The target was an SCP2 domain-containing protein from Betaproteobacteria.

Target sequence: MNAFPELPWFRAYAAALEKDADFRANCRWFRGRVAFRVDGQACTVAFDDGMVTGVEEGMQGAEYVLSAPRSCWDRLLHADITLLRLYRAGELDIRGRNTEIMKNWKALFWIAEGMKLVAGSGRKD

Starting binder sequence: NPPRLPTKKEEFVVAWEVLQYLSENHGVESVEEVDEETFKRLAKIYLEEEGLVATEEVIDRVWRLIQ

Computed backbone of the complex, before any changes:
Amino acid sequence: MNAFPELPWFRAYAAALEKDADFRANCRWFRGRVAFRVDGQACTVAFDDGMVTGVEEGMQGAEYVLSAPRSCWDRLLHADITLLRLYRAGELDIRGRNTEIMKNWKALFWIAEGMKLVAGSGRKD
Amino acid sequence: NPPRLPTKKEEFVVAWEVLQYLSENHGVESVEEVDEETFKRLAKIYLEEEGLVATEEVIDRVWRLIQ
């Protein structure tokens, strides 16, 4: 089973994104390495031209870091709430160069929403 | 209650919310497509709805985040 936030979960996430035409259309130009930090654990997903080019454990080379406790990620995965709402509430942190985050705001939005595509295959508890 | 000055985080959130609105309602796909006057009018609205100071100086700071 692909349990969030284990590496196999992020590989399933990459596969789901590849099949999602809306993600591809909205993130076609995006290039970067995005780390997903869940408590003391992290995986990094690399993107080039809206395609996932790598999935790795840790935060090596991450240009954008999304950090939150597990319970916050569970809300993002399973509830109708957005990355920005969680950030505004102080529950999730977004790190990176501010100008790059703003230039890529739409890609980051869809990267987070794309996690919901695999929520039904993630952890149940 | 009088409005308070936004933090840097709040300015960042306002900029993102305006971009999201423009994307959803006006078909904006990139920051280069954003009309300055339209952005600033929306930024003022978002700041005011949060009880934040929405002077030209603050609105200019929010605008500069997408430059």

Every structure and binding effect here was computed; none was measured.

## Val31 to Ile

The predicted affinity of the Val31 to Ile variant came out behind that of the starting binder, our working design. Val31 sat in a binder loop, against the target's Lys103. Isoleucine added just one carbon, yet the model could no longer place the binder reliably, and the contacts did not say why.

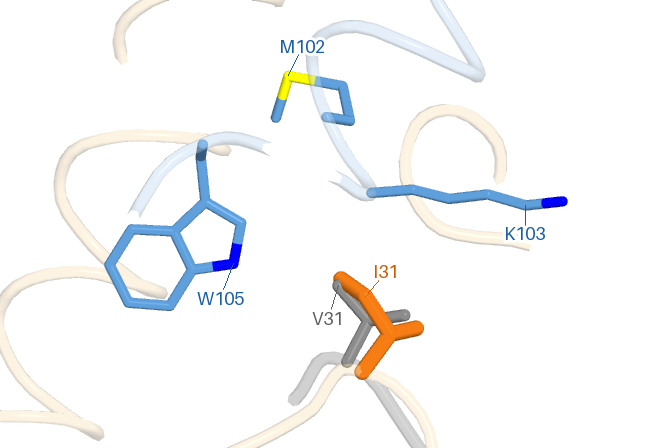
Val31 to Ile beside target Met102, Lys103 and Trp105, with the old side chain gray, the new one orange and the target's residues blue. Here and below, any dashes link polar atoms that lie close in one sampled model; the text counts only contacts that most of the models share.

## Glu29 to Tyr

With Glu29 to Tyr, the modelled association seemed to deteriorate. In the same loop, the glutamate had just grazed the target's Lys106. Tyrosine left the binding arrangement uncertain, perhaps because it removed a negative charge near that lysine.

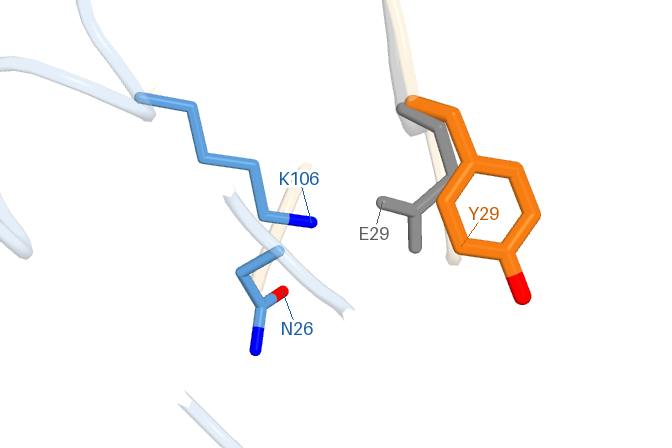
Glu29 to Tyr, overlaid on the earlier design's pose, with target Asn26 and Lys106.

## Trp16 to Thr

When we introduced Trp16 to Thr, we saw looser predicted binding. From the binder's first helix, the tryptophan had reached the target's Leu83, Leu84, Ile94, Met102 and Trp105. The variant gave no dependable complex. Threonine was probably too short and polar for so hydrophobic a patch.

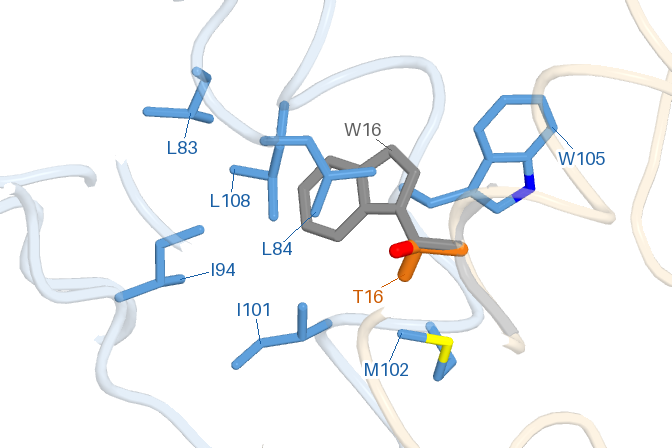
Trp16 to Thr, overlaid on the earlier design's pose, with target residues including Leu84, Ile94, Met102 and Trp105.

## Leu65 to Tyr

By the model's reckoning, the Leu65 to Tyr variant bound about as well as the working design. Leu65, in the third helix, had brushed the target's Met102, and tyrosine added only a faint touch on Asn98. Elsewhere, binder Lys9, Ser23 and Val31 lost contacts with target Arg88, Lys106 and Lys103, respectively. We kept leucine.

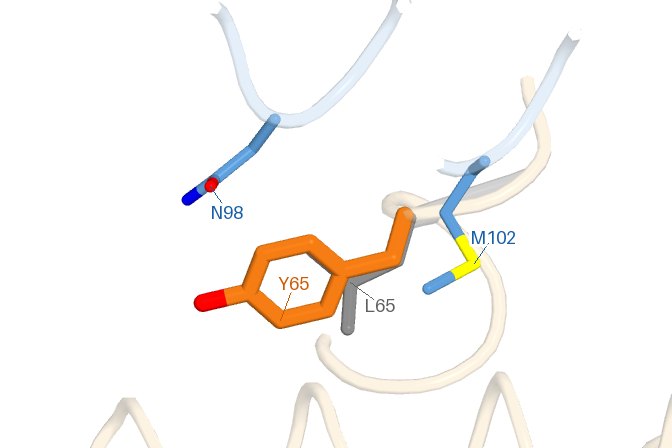
Leu65 to Tyr near target Asn98 and Met102.

## Val31 to Tyr

Val31 to Tyr was worth a look, because it hardly moved predicted binding. The ring lay against the target's Lys103 as valine had, and binder Glu17 picked up a contact with target Leu84. Size alone was therefore unlikely to explain the isoleucine result. Valine stayed.

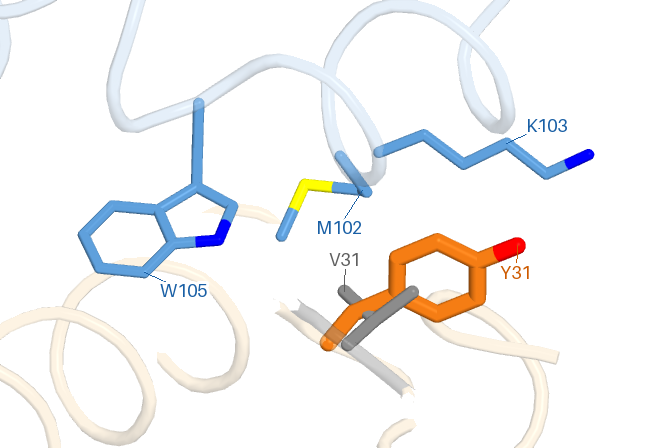
Val31 to Tyr beside target Met102, Lys103 and Trp105.

## Ser23 to Val

The computed affinity of the Ser23 to Val variant came out far behind the working design's. This first-helix serine had rested on the target's Trp105 and hydrogen-bonded to Lys106. With valine, the binder's position became doubtful. Losing the hydroxyl may have mattered, as may adding a branch close to the backbone.

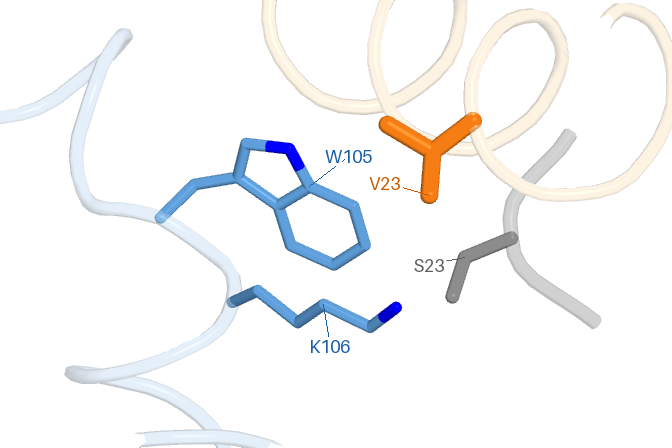
Ser23 to Val beside target Trp105 and Lys106.

## Glu50 to Ala

With Glu50 to Ala, the predicted association seemed to hold. Alanine gave up the salt bridge from the second helix to the target's Arg88, and binder Gln20 lost its packing on target Trp105. The bridge looked dispensable, possibly because binder Glu17 also paired with that arginine. With nothing gained, we kept glutamate.

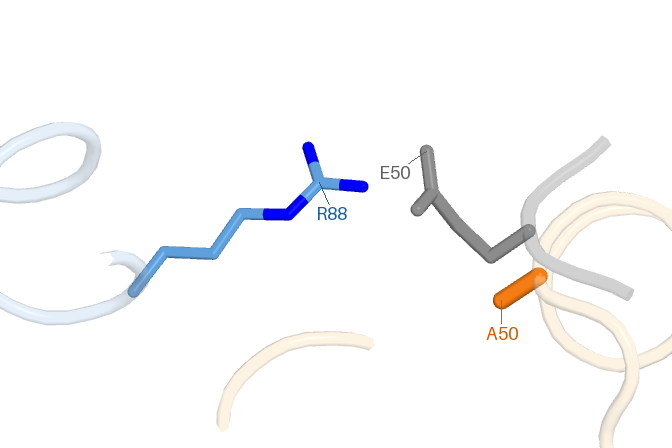
Glu50 to Ala near target Arg88.

## Ser23 to Thr

Introducing Ser23 to Thr gave looser binding in the model. Threonine retained a hydroxyl that could in principle reach the target's Lys106, but no trustworthy arrangement emerged. Since valine and threonine both branch at the first side-chain carbon, I would infer that this spot beside target Trp105 disliked such a shape.

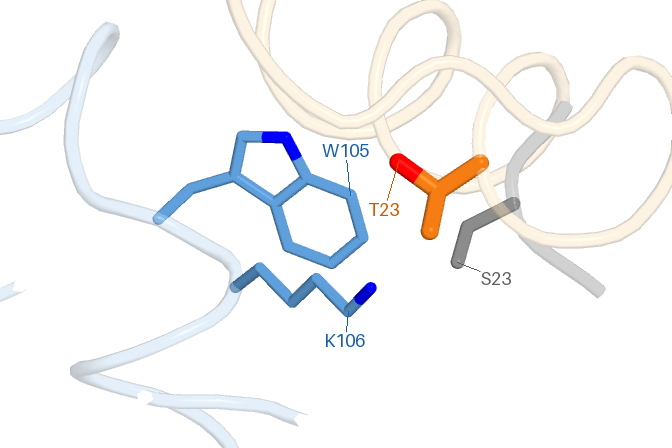
Ser23 to Thr beside target Trp105 and Lys106.

## Val13 to Thr

As the model judged it, the Val13 to Thr variant was a weaker binder than the working design. The first-helix valine had nestled against the target's Leu84, Tyr87 and Arg88, whereas the variant could not be docked with confidence. The two side chains are nearly the same shape, so the likely cost was a hydroxyl where a methyl had packed.

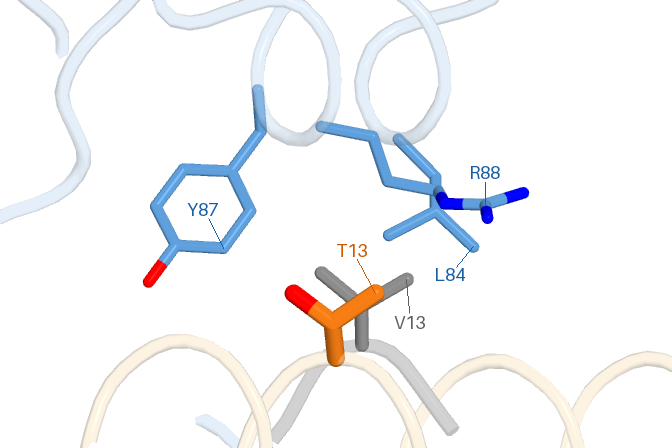
Val13 to Thr among target Leu84, Tyr87 and Arg88.

## Phe12 to Gln

Phe12 to Gln deserved a look, because it impaired predicted binding. The ring, also on the first helix, had packed against the target's Tyr87, Ile101 and Met102. Glutamine left the complex poorly defined, presumably because a flexible polar chain was a poor substitute among those largely nonpolar neighbours.

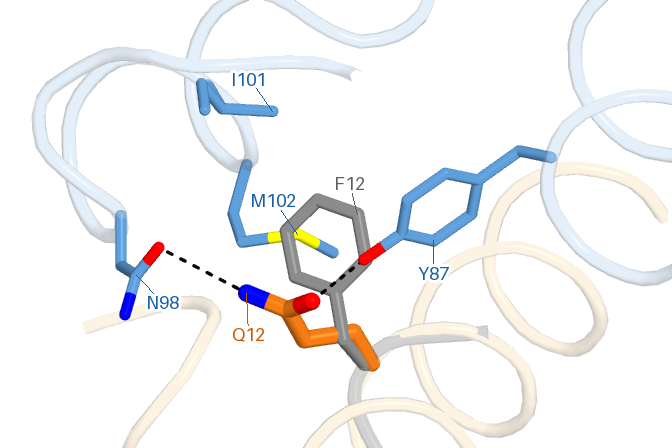
Phe12 to Gln among target Tyr87, Asn98, Ile101 and Met102.

## Leu19 to Tyr

Set against the working design, the Leu19 to Tyr variant came out far behind in predicted affinity. Leu19 had leaned from the first helix onto the target's Trp105. With tyrosine the model found no convincing fit, suggesting that a longer, rigid ring did not suit the space.

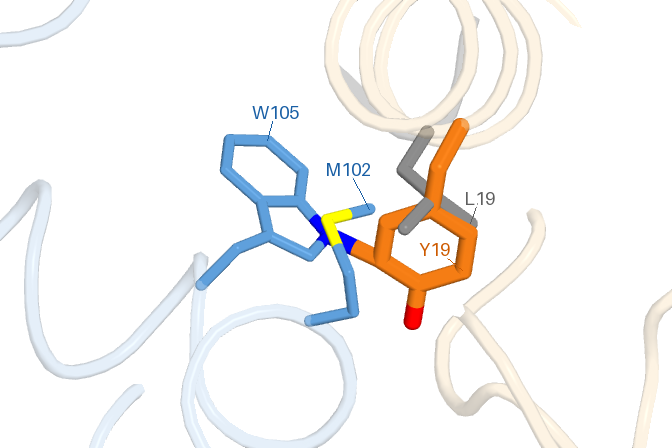
Leu19 to Tyr beside target Met102 and Trp105.

## Glu29 to Asp

With Glu29 to Asp, the modelled association seemed to improve. Where glutamate had only skimmed the target's Lys106, aspartate formed a salt bridge with it. Unlike tyrosine, it preserved the charge, and its shorter chain probably held that charge in a better place. This variant became the working design.

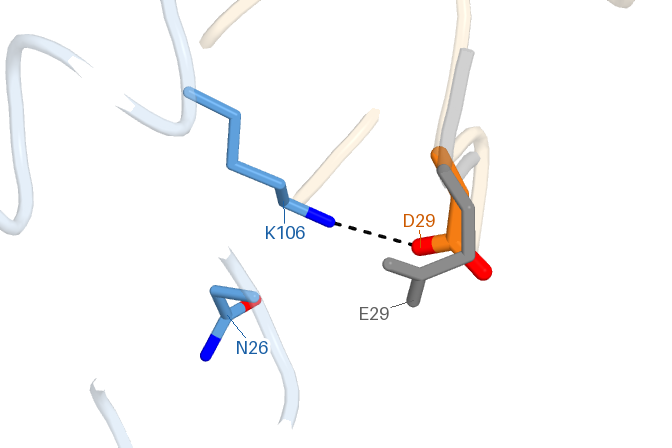
Glu29 to Asp with target Asn26 and Lys106.

## Glu17 to Ile

When we put in Glu17 to Ile, predicted binding loosened. The first-helix glutamate had made a salt bridge with the target's Arg88, while isoleucine made only glancing contact with Arg88 and Leu84. A little nonpolar contact apparently could not replace the charge pair.

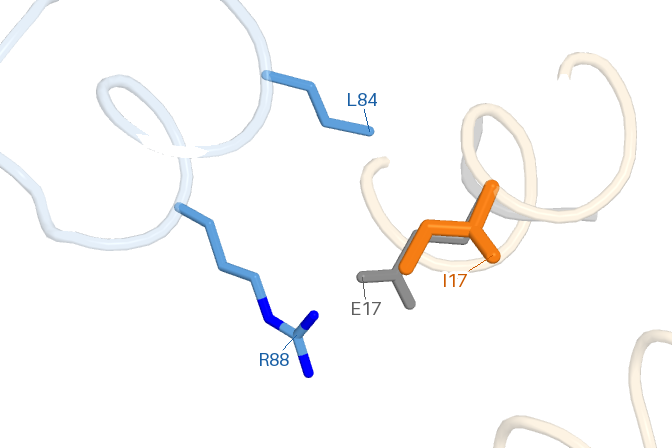
Glu17 to Ile near target Leu84 and Arg88.

## Glu24 to Leu

By the model's reckoning, the Glu24 to Leu variant was a stronger binder than the working design. Neither residue, at this position late in the first helix, touched the target consistently, so the contacts did not explain the gain. We carried Leu24 forward alongside Asp29.

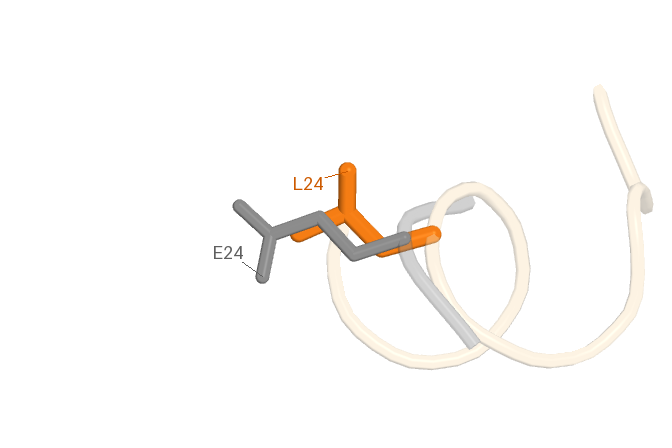
Glu24 to Leu, with no target residue close enough to be drawn.

## Glu50 to Asp

Glu50 to Asp merited attention, because it sharply impaired predicted binding. Aspartate still formed the salt bridge with the target's Arg88, and alanine had earlier done without it, so that contact could not account for the loss. Aspartate may have strained the second helix, which it suits less well than glutamate or alanine.

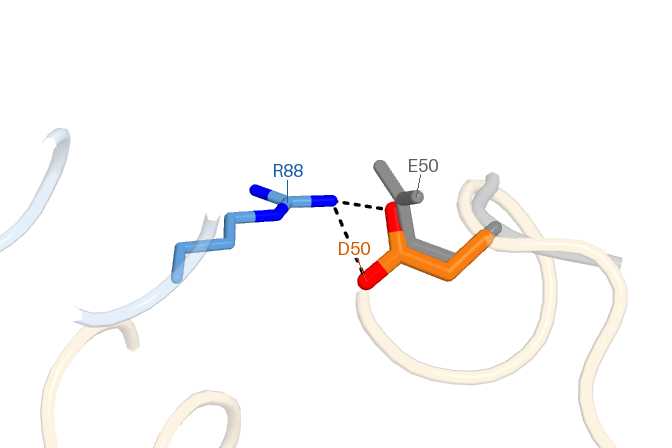
Glu50 to Asp near target Arg88.

## Lys9 to Thr

The predicted affinity of the Lys9 to Thr variant fell far below the working design's. Near the start of the first helix, lysine had packed on the target's Tyr87 and Arg88 and hydrogen-bonded to the Tyr87 backbone. Threonine kept only the Tyr87 packing, probably for lack of reach. Binder Trp16 and Leu19 also lost target Met102, and new contacts from Trp16 to target Phe109 and from Glu17 to target Leu84 did not compensate.

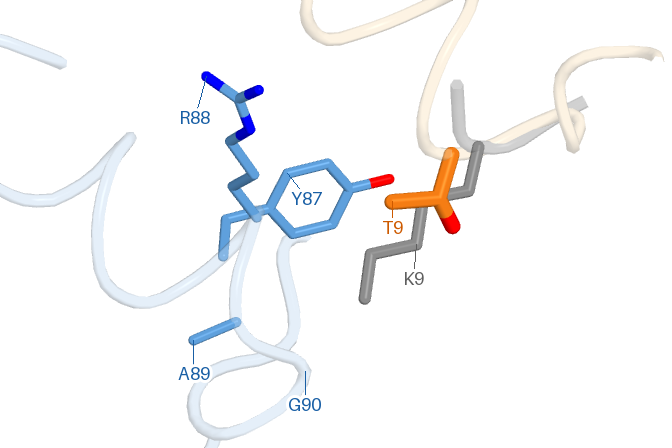
Lys9 to Thr beside target Tyr87, Arg88, Ala89 and Gly90.

## Phe12 to Trp

With Phe12 to Trp, the computed association seemed to deteriorate severely. In the working design, phenylalanine now touched the target's Asn98 as well as Tyr87, Ile101 and Met102. Tryptophan yielded no reliable placement. Taken with glutamine, this suggested a site that needed a nonpolar group but had little spare room.

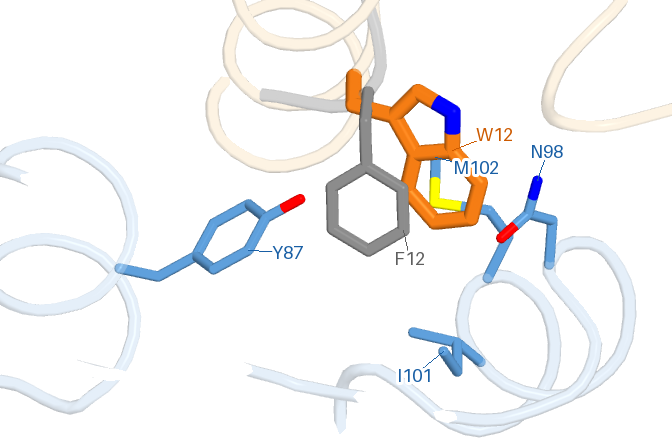
Phe12 to Trp among target Tyr87, Asn98, Ile101 and Met102.

## Val31 to Asp

Bringing in Val31 to Asp gave much looser predicted binding. You might have expected a salt bridge with the target's Lys103, but the binding arrangement became uncertain. Valine and tyrosine had both offered that lysine a nonpolar surface, which aspartate lacks, though the isoleucine result showed that being nonpolar was not enough.

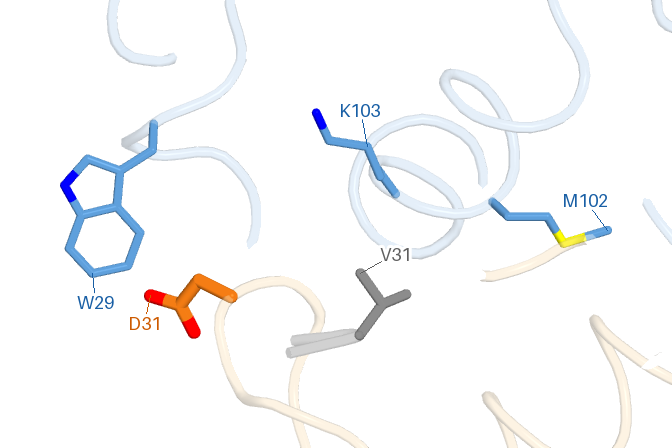
Val31 to Asp, overlaid on the earlier design's pose, with target Trp29, Met102 and Lys103.

## Trp16 to Leu

In the model's estimate, the Trp16 to Leu variant was a stronger binder than the working design. Leucine kept the contacts with target Leu84, Met102 and Trp105 while giving up Ile94 and Ile101. Binder Glu17 and Gln20 gained packing on Leu84, and Gln20 traded packing on Trp105 for a hydrogen bond to it. Binder Lys9 lost its contact with Arg88, and Leu19 its contact with Trp105.

Leucine, longer and less polar than threonine, probably covered enough of the patch while letting its neighbours settle differently. We kept it.

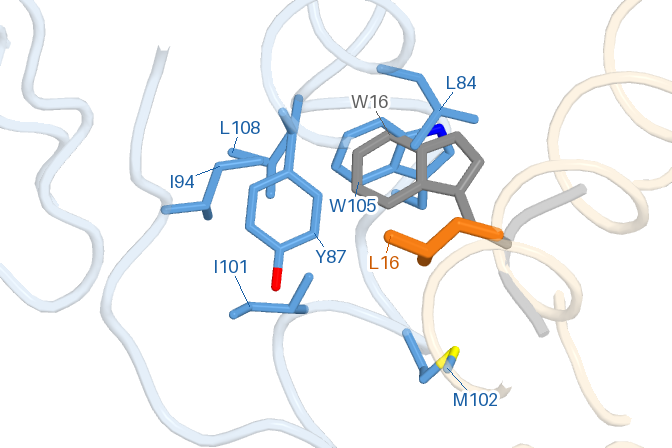
Trp16 to Leu among target residues including Leu84, Ile94, Ile101, Met102 and Trp105.

## What the target wanted

The best design combined Glu29 to Asp, Glu24 to Leu and Trp16 to Leu. It was predicted to bind far better than the starting binder, with a confidently modelled interface in which Leu24 now packed on the target's Phe109 and Trp110.

Final binder sequence: NPPRLPTKKEEFVVALEVLQYLSLNHGVDSVEEVDEETFKRLAKIYLEEEGLVATEEVIDRVWRLIQ

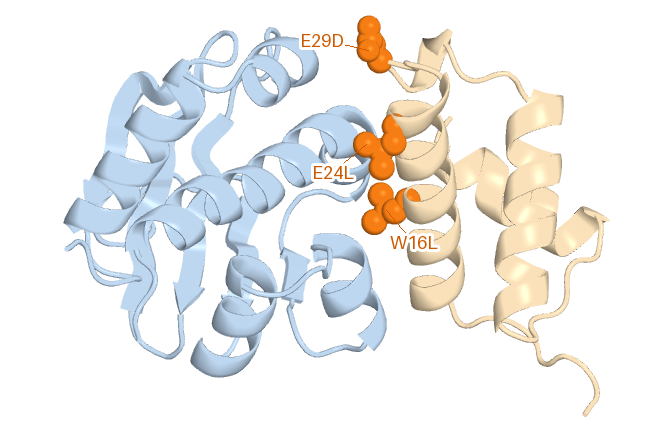
The final complex, with the target pale blue, the binder pale orange and the side chains that differ from the start as orange spheres.

The predictions favored a first helix with well-fitted nonpolar side chains: Phe12 against target Tyr87, Ile101 and Met102; Val13 against Tyr87 and Arg88; Leu16 against Leu84, Met102 and Trp105; Leu19 against Met102; and Leu24 against Phe109 and Trp110.

Around that core, they favored a long Lys9 reaching the target's Tyr87 backbone, a small Ser23 beside target Lys106, and two acids, Glu17 and Asp29, paired with target Arg88 and Lys106. Binder position 50 tolerated alanine, and positions 31 and 65 tolerated tyrosine, without benefit.

They argued against polar replacements at binder positions 12, 13 and 16, larger rings at 12 and 19, threonine at 9, branching at 23, and loss of the negative charge at 17 or 29. Isoleucine at 31 and aspartate at 31 or 50 also fared poorly in the model, so a similar side chain or a nearby opposite charge was no guarantee of a good fit.